Side-chain preferences of a nanobody against a Nocardia DUF4254 protein

The nanobody covers a largely helical surface of its target, a DUF4254 domain-containing protein from Nocardia. On one side, the amino-terminal helix presents aromatic side chains. On the other, a helical stretch from the middle of the chain mixes small hydrophobic residues with charged and polar ones. All structures and outcomes described here come from computational prediction, and no binding was measured.

The target sequence is: MSWADFHARTDILHTVLDRVARSRLPLNPADPTLFEGLPELERLFGGVDGVLLALRARWQNHLDVKLEHALAQGKSVPQVVHELTAEQPALRAILDAFDTDRLYYRRPRARALAG

The starting nanobody sequence is: EVQLQASGGGFVQPGGSLRLSCAASGYTGGLEFVGWFRQAPGKEREFVSAIEWYLLSNTYYADSVKGRFTISRDNSKNTVYLQMNSLRAEDTATYYCAPLYEDGDFDNAALAKYWGQGTQVTVSS

Modelled complex:
């Protein structure tokens, strides 16, 4: 992918998360407006499932990094999840509304952990 | 804060190869992408390549280096590599690596705080 593709992917993810942040909770997964008007979405992500998988992977990366530090400090996994949810509520909300665990566990992993 | 250090530059003939390394140290938490940039004398710093730190490991290339350069990562060494093949005189530059974040700016001013000394690549006959 190109540098322009990098920017376009980032903009789509920011737009979706910003729409979630302005939405009433709980989110309606049948609401078409969350992903409307994003003309490069199909090309860059292969569709809405690709966007959701990317957001799920982002959550897992942040969680894994937090766990490396927090477990050394004696925090439990539920405490770390609670803290990350408070830090990134829109990301948690969209992942709660869509069955992204099914998407995530059915795709081959490219890489499990950073660092 | 994460620290990224570029190395592996040198002198090569046109058509030659080099492999650059970008070693991560300090706090690597929250690192989303590593990007390579280069600057030739009298020119602005330009994008070369980037790799996602995510599970999905997507890679990105400037049009001028596609098919000649390959970016990769070694988890055991916290290092990103840029394999540069079929080098040309126009690839002569100082090469830098920096973290990239989805919510960050990617212009030269915003990334300036991450640059180090870089590593020199010189391609000459």
């Amino acid at each position: 992918m190109s540098w322009a593709d990098f920017h376009a992917r980032t903009d789509i993810l920011h737009t979706v998360l910003d729409r979630v942040a302005r939405s009433r909770l709980p989110l309606n997964p049948a609401d078409p407006t969350l992903f409307e008007g994003l003309p490069e979405l199909e090309r860059l992500f292969g569709g809405v499932d690709g966007v959701l998988l990317a957001l799920r992977a982002r959550w897992q990366n942040h969680l894994d990094v937090k766990l490396e530090h927090a477990l050394a400090q004696g925090k439990s996994v539920p405490q770390v999840v609670h803290e990350l949810t408070a830090e990134q509520p829109a990301l948690r909300a969209i992942l709660d509304a869509f069955d992204t665990d099914r998407l995530y566990y059915r795709r081959p992993r490219a890489r499990a952990l950073a660092g | 804060e994460v620290q990224l250090q570029a190395s592996g530059g040198g002198f090569v003939q046109p058509g030659g190869s080099l492999r650059l390394s970008c070693a991560a140290s300090g706090y690597t938490g929250g690192l989303e992408f590593v990007g390579w940039f280069r600057q030739a004398p009298g020119k602005e710093r330009e994008f070369v390549s980037a790799i996602e730190w995510y599970l999905l490991s997507n890679t990105y290339y400037a049009d001028s280096v596609k098919g000649r350069f390959t970016i990769s990562r070694d988890n055991s060494k916290n290092t990103v590599y840029l394999q540069m093949n079929s080098l040309r005189a126009e690839d002569t530059a100082t090469y830098y690596c920096a973290p990239l974040y989805e919510d960050g700016d990617f212009d030269n001013a915003a990334l300036a705080k991450y640059w180090g000394q870089g590593t020199q690549v010189t391609v000459s006959s």

Residues are numbered sequentially along each chain, not by an antibody scheme. At the start, binder Phe33, Phe37, Phe47, Leu100 and Phe106 gather around target Trp3 and Phe6. Binder Glu52 and Glu102 form salt bridges with target Arg9 and Arg58, respectively. Each step mutates the working design, meaning the best design so far, in its binding loops (CDR1, CDR2 and CDR3).

Step 1 introduces G29A and F106N, and the predicted hold on the target is tighter. In CDR1, Gly29 only grazes target Val65, whereas the added methyl group of Ala29 rests against it. In CDR3, Phe106 lies against target Trp3, Phe6 and His7, while the smaller Asn106 just reaches the first two. The design therefore improves despite giving up aromatic contact, although the effects of the two mutations cannot be separated. Both are carried forward.

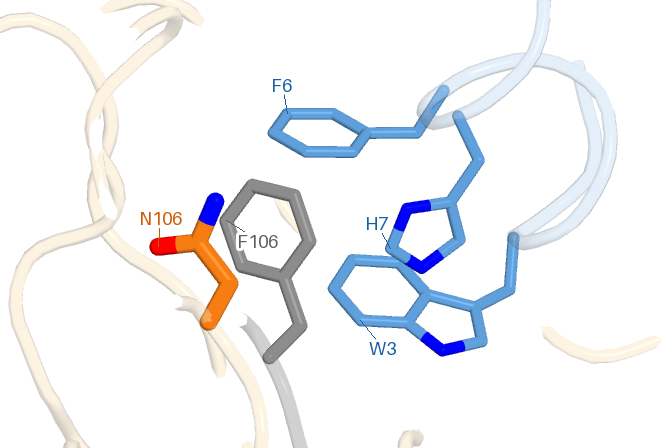
F106N beside target Trp3, Phe6 and His7, with the old side chain in gray, the new one in orange and target residues in blue. Dashes in these pictures mark polar contacts in a single prediction; a bond that most other predictions lack is treated as absent in the text.

Step 2 combines F33Y, Y54R, Y101S and D103E, and interaction with the target is predicted to be favored. Tyr33 stays on target Phe6, and Ser101 brushes that ring, where Tyr101 had no stable contact. In CDR2, Arg54 loses the tyrosine's hydrogen bond to target Asp64 and most of its contact with Asn61. Glu103 keeps the salt bridge to target Arg58, now also lies along it, and hydrogen bonds to His62 instead of His14. Elsewhere, binder Tyr27 gains target Glu68 and binder Phe37 leaves Trp3. Glutamate's longer reach may help, but no single mutation can be credited. All four enter the working design.

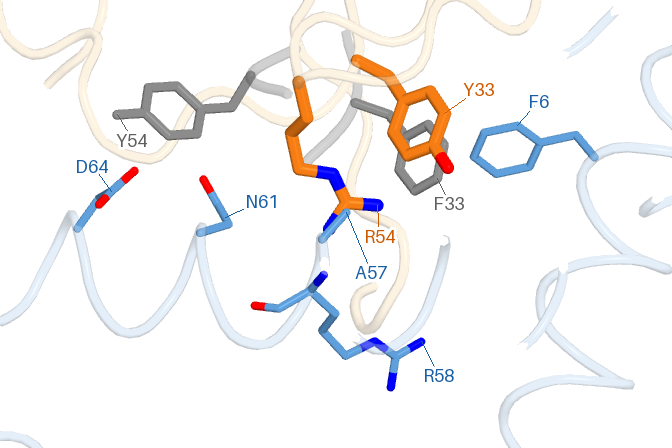
Y54R and F33Y, with target Phe6, Ala57, Arg58, Asn61 and Asp64.

In step 3, L100Y is expected to lose heavily to the working design on binding. Leu100 of CDR3 sits against target Trp3 and Phe6, and with tyrosine there the nanobody cannot be placed reliably. A plausible inference is that this space accepts a branched aliphatic chain but not a longer, rigid ring with a hydroxyl. Leu100 stays.

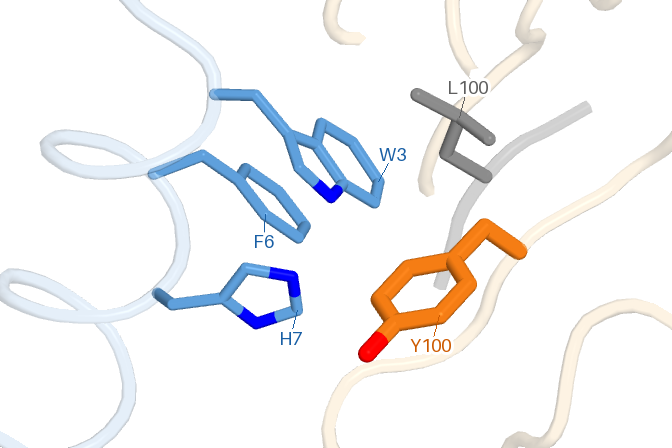
L100Y near target Trp3, Phe6 and His7.

In step 4, E32L and E102L together disfavor binding in the prediction. Leu32 makes fuller contact with target Asn61 than the glutamate did. Leu102 lies against target Phe6 and Arg58, but lacks the contact with Leu13 and the salt bridge to Arg58 that Glu102 provided. Binder Arg54 gains a salt bridge to target Asp64, which is not enough to compensate. Two hydrophobic replacements may be a poor match for this partly polar surface, and neither is kept.

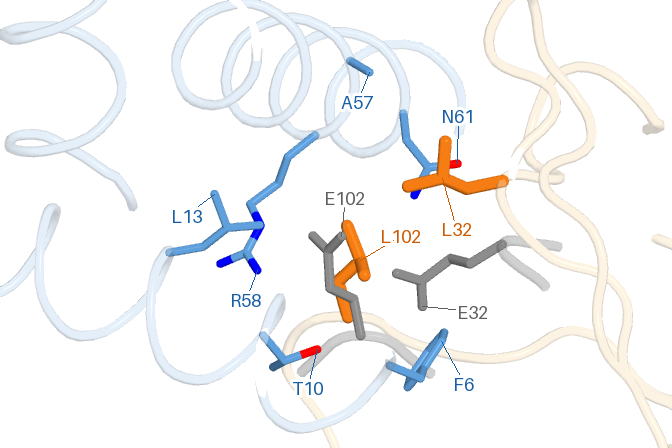
E102L and E32L, with target residues including Phe6, Leu13, Arg58 and Asn61.

Step 5 makes G30D, L55S, L100F and S101D, and the modelled hold becomes far looser. Beforehand, binder Leu55 rests on target Tyr104 and Leu100 on Trp3 and Phe6, while Gly30 and Ser101 touch the target lightly. The variant has no dependable bound arrangement. Its ring at position 100 recalls step 3, but the shortened residue 55 or the two added charges could also be responsible. The set is discarded.

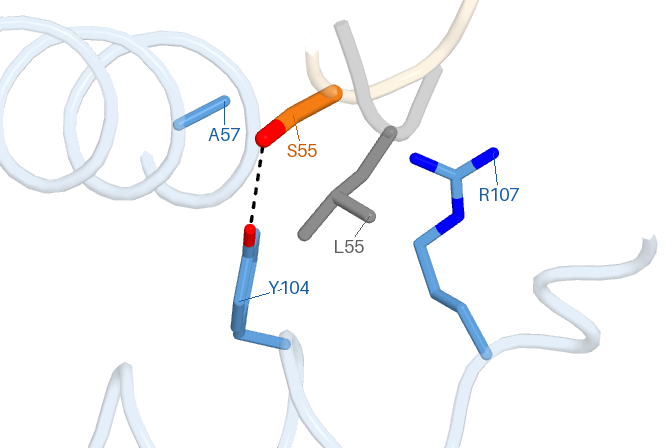
L55S with target Ala57, Tyr104 and Arg107.

With N58K in step 6, interaction is predicted to be disfavored. Binder Asn58, in CDR2, lies against target Met1. The lysine lies against target Arg9 instead, bringing two positive charges together, and repulsion is a likely cause of the decline. Binder Phe37 regains target Trp3, but Tyr27 loses target Glu68 and Leu56 loses Arg107. Asn58 is retained.

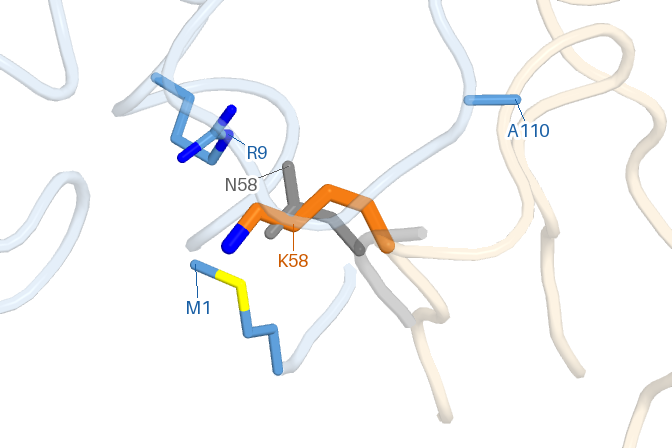
N58K with target Met1, Arg9 and Ala110.

Step 7 brings Y27V, N58T, L100F and E103A, which fall far behind the working design on predicted binding. They replace the residues that meet target Glu68 and His69 (Tyr27), Met1 (Asn58), Trp3 and Phe6 (Leu100), and Arg58 and His62 (Glu103). No trustworthy complex emerges, so the new contacts are unknown. Alanine cannot form the glutamate's salt bridge, and position 100 again carries a ring, so there are several possible causes. None of the four is adopted.

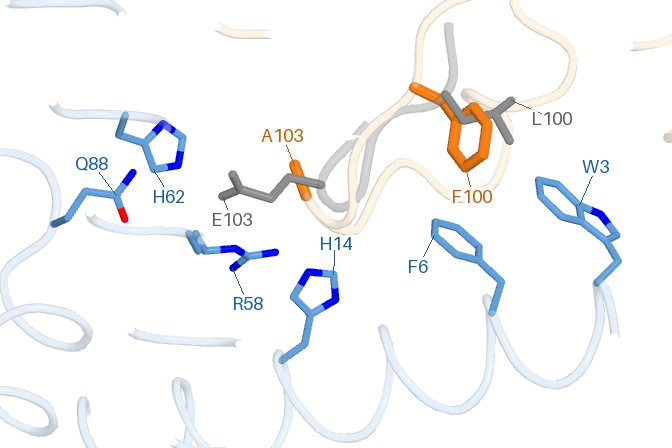
L100F and E103A, with target residues including Trp3, Phe6, Arg58 and His62.

In step 8, E102N within CDR3 is computed to favor binding. Glu102 contacts target Leu13 and forms a salt bridge with Arg58, whereas Asn102 engages Arg58 through a backbone hydrogen bond. The neighboring Glu103 keeps its own salt bridge to that arginine and now also settles against target His62. One acidic partner may be enough for Arg58, with a compact, neutral, polar residue at 102 letting the loop sit better. E102N joins the working design.

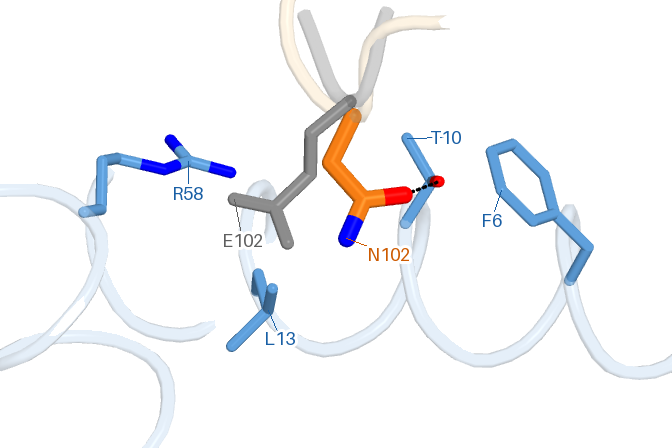
E102N with target Phe6, Thr10, Leu13 and Arg58.

Step 9 makes L100I, and the predicted hold is neither tighter nor looser. In the working design Leu100 now contacts target Trp3, while Ile100 reaches both Trp3 and Phe6, and binder Asn102 gains contact with target Thr10. The site appears to tolerate different branching in an aliphatic residue of the same size. Since the extra contacts bring no clear benefit, leucine remains.

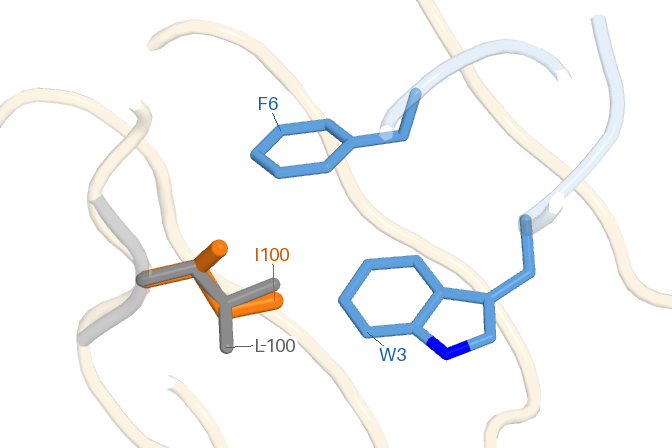
L100I beside target Trp3 and Phe6.

Under T59I and S101Y in step 10, interaction is expected to be strongly disfavored. Little changes at the mutated sites: Ile59 keeps the backbone-to-backbone hydrogen bond with target Met1, and Tyr101, like serine, only skims Phe6. Further along CDR3, however, Asn102 gains contact with target Thr10 but loses its hydrogen bond to Arg58, and Glu103 lets go of His62. The bulkier residue 101 may disturb its neighbors, though a cost from Ile59 cannot be excluded. Both are dropped.

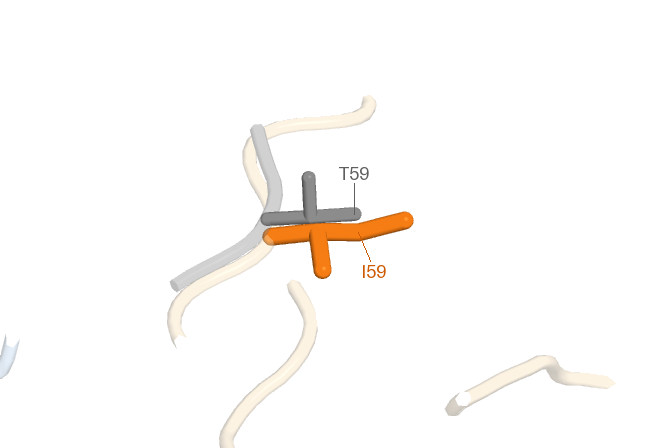
T59I, with no target residue close enough to be drawn.

In step 11, N58L and S101I are predicted to lose to the working design on binding by a wide margin. Two small polar residues, Asn58 against target Met1 and Ser101 at the edge of Phe6, become hydrophobic. The nanobody's position on the target becomes uncertain, so contacts cannot explain the result. It is consistent with a preference for serine at 101 without isolating one, and the working design is unchanged.

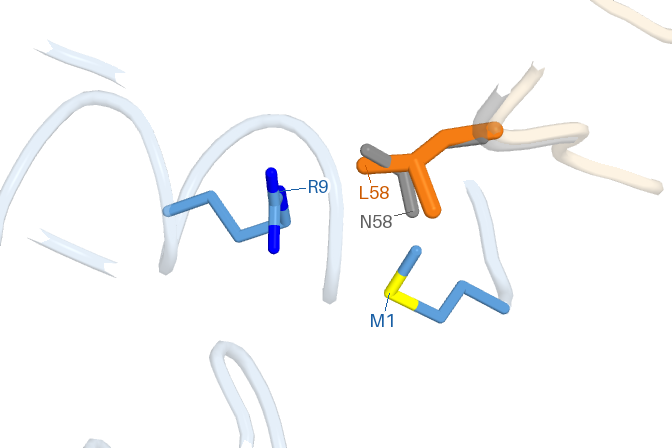
N58L, with the variant laid onto the earlier design's pose, near target Met1 and Arg9.

In step 12, L55F, L100V, N102Y and E103N jointly disfavor modelled binding. Phe55 moves from target Tyr104 to Gln60 and Asn61, keeping the backbone hydrogen bond to Arg107, and Val100 touches Trp3 and Phe6. Tyr102 makes backbone hydrogen bonds to target Thr10 and Arg58 and lies against Arg58 and Asn61. Asn103 hydrogen bonds to target His14 and Arg58, but the salt bridge and the His62 contacts are gone. That loss may outweigh the new contacts, although four simultaneous mutations leave the cause open. The variant is set aside.

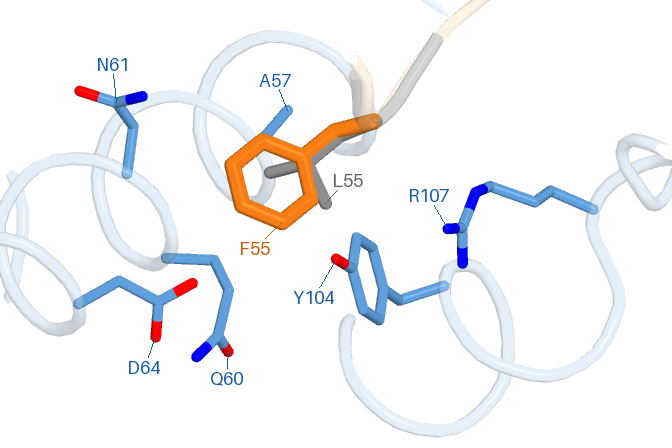
L55F with target residues including Gln60, Asn61, Tyr104 and Arg107.

Step 13 pairs Y33I with E103L, and the computed hold is much looser. Ile33 still meets target Phe6. Leu103 can form neither the salt bridge to Arg58 nor the side-chain hydrogen bond to His62, and it lies among target Leu13, His14, Leu17 and Arg58. Binder Glu32 and Ser101 take up polar contacts with Arg58, while Asn102 loses its bond there and Tyr27 leaves target Glu68. The new hydrophobic contacts seem a poor substitute for those of Glu103, though losing the ring at 33 may also matter. Neither mutation is kept.

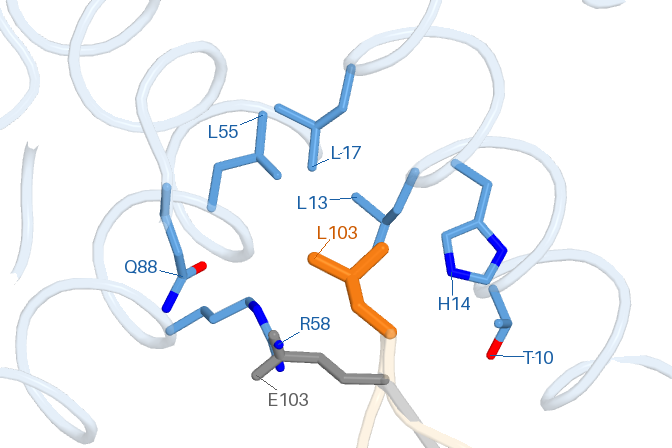
E103L with target residues including Leu13, His14, Leu17 and Arg58.

With N106W in step 14, interaction is predicted to be disfavored. Asn106 rests on target Trp3, whereas tryptophan spreads across Trp3, Phe6, His7 and Thr10. The contacts alone do not explain the decline. Taken with step 1, where a phenylalanine was removed from this position, the result suggests that a large ring here costs more in loop fit than it returns in contact. Asn106 stays.

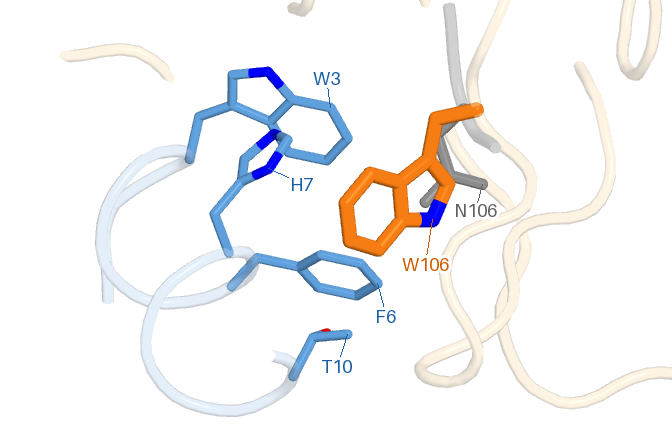
N106W with target Trp3, Phe6, His7 and Thr10.

In step 15, N102V trails the working design badly on expected binding. Valine nestles against target Thr10, Leu13 and Arg58, but the backbone hydrogen bond moves from Arg58 to His14, and binder Glu103 no longer lies against His62. Valine is close to asparagine in size, so its hydrophobicity or its branching next to the backbone probably draws the loop into a less favorable arrangement. Asn102 is retained.

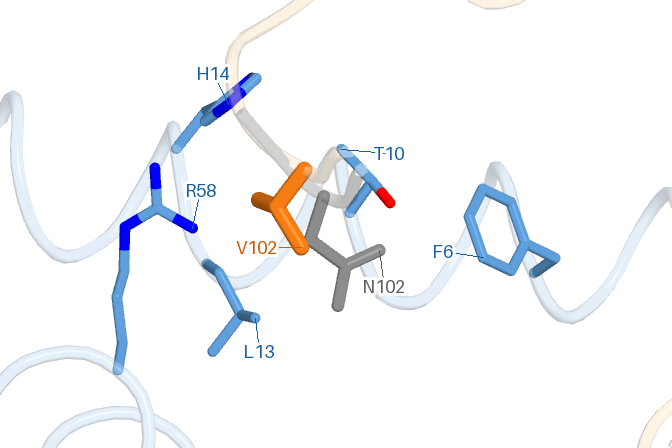
N102V with target Phe6, Thr10, Leu13, His14 and Arg58.

In step 16, L55S, L56M, N102G and N106Y strongly disfavor predicted binding. In the working design, binder Leu55 contacts target Tyr104 and Arg107, and Leu56 contacts Leu53, Ala57 and Arg107. Neither Ser55 nor Met56 keeps a lasting contact. Gly102 preserves the backbone hydrogen bond to target Arg58, and Tyr106 sits on His7 rather than Trp3. Release of this part of CDR2 is a plausible cause, perhaps compounded by the ring at 106. All four are discarded.

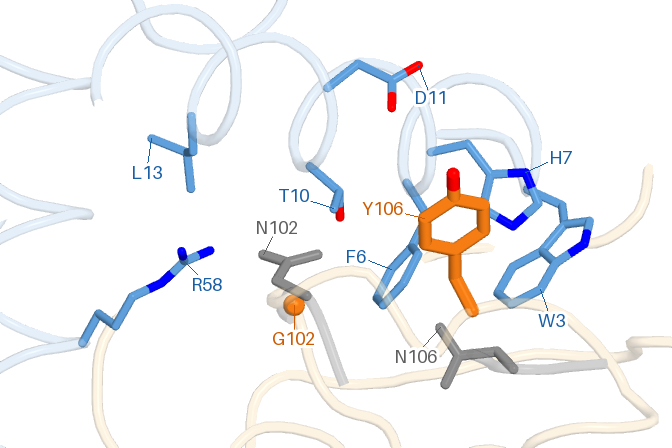
N102G and N106Y, with target residues including Trp3, His7, Thr10 and Arg58.

Step 17 makes S101G, and the predicted hold is far looser. Ser101 has only glancing contact with target Phe6, yet without its side chain the nanobody shifts on the target. Gly101 forms a backbone hydrogen bond to target His14, while the hydrogen bonds from Asn102 to Arg58 and from Glu103 to His62 disappear, and binder Leu56 leaves target Leu53. Serine may help shape the loop, being less flexible than glycine while remaining small and uncharged. It stays in place.

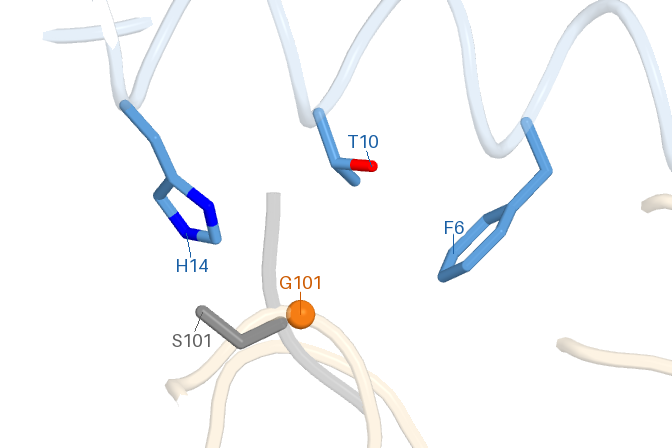
S101G, with the old binder laid onto the new pose, near target Phe6, Thr10 and His14.

Under L56M in step 18, interaction is expected to be essentially unaffected. Met56 keeps the leucine's contact with target Leu53 but not those with Ala57 and Arg107. Meanwhile, binder Leu55 gains target Leu53 and Ala29 gains Asp64, which may compensate. This tolerance suggests that L56M alone does not account for the large loss in step 16. The working design keeps Leu56.

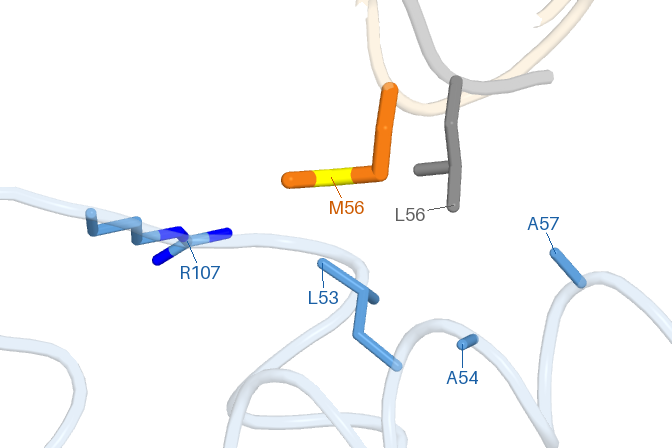
L56M with target Leu53, Ala54, Ala57 and Arg107.

In step 19, Y33N, L55V, L56A and N102M are predicted to lose to the working design on binding. Asn33 still touches target Phe6, Val55 moves from Tyr104 and Arg107 to Ala57 and Asn61, and Ala56 makes no consistent contact. Met102 lies against target Thr10 and Arg58 without the backbone hydrogen bond. Both the shortened CDR2 side chains and the hydrophobic residue at 102 could contribute, and the mutations are not adopted.

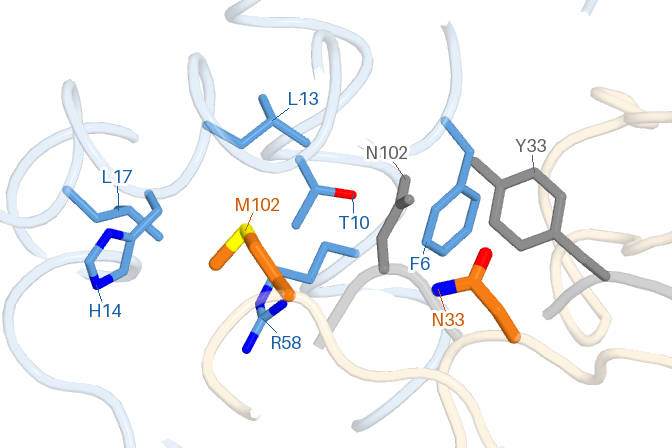
N102M and Y33N, with target residues including Phe6, Thr10, Leu13 and Arg58.

The best design overall is the one reached in step 8, carrying G29A, F33Y, Y54R, Y101S, E102N, D103E and F106N. It is predicted to be far better than the starting nanobody, with moderate confidence in the modelled interface.

Its sequence is: EVQLQASGGGFVQPGGSLRLSCAASGYTAGLEYVGWFRQAPGKEREFVSAIEWRLLSNTYYADSVKGRFTISRDNSKNTVYLQMNSLRAEDTATYYCAPLSNEGDNDNAALAKYWGQGTQVTVSS

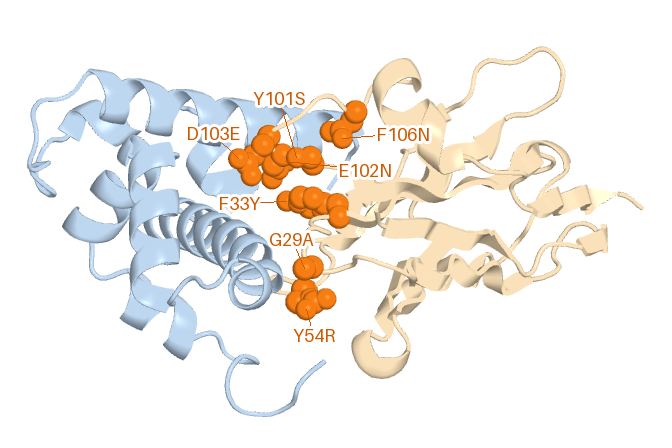
The whole final complex, with the target in pale blue, the binder in pale orange and the side chains that differ from the start as orange spheres.

The predictions favor a binder that surrounds target Trp3 and Phe6 with aromatic and aliphatic side chains, here Tyr33, Phe37, Phe47, Tyr60 and Leu100. Leucine and isoleucine serve about equally at 100, and asparagine is preferred to tryptophan at 106. Around target Arg58 and His62, they favor a polar CDR3 segment: serine at 101, apparently for loop shape, neutral asparagine at 102, and glutamate at 103 for a salt bridge and a hydrogen bond, although 103 is only ever varied with other positions. Sizeable aliphatic residues at binder 55 and 56 cover target Leu53, Ala57 and Tyr104. At the edges, binder Tyr27 and Ala29 meet target Val65, Glu68 and His69, while Asn58 and the backbones of Thr59 and Tyr61 engage target Met1.

The predictions argue against large rings at binder positions 100 and 106, a positive charge at 58 beside target Arg9, glycine at 101 and valine at 102. Combined mutations also caution against bulk at 101, loss of the acid at 103 and shortening of 55 and 56. Added contact alone is a poor guide on this surface, since several variants that touch more of the target fare worse, often while disturbing the CDR3 contacts with target Arg58 and His62.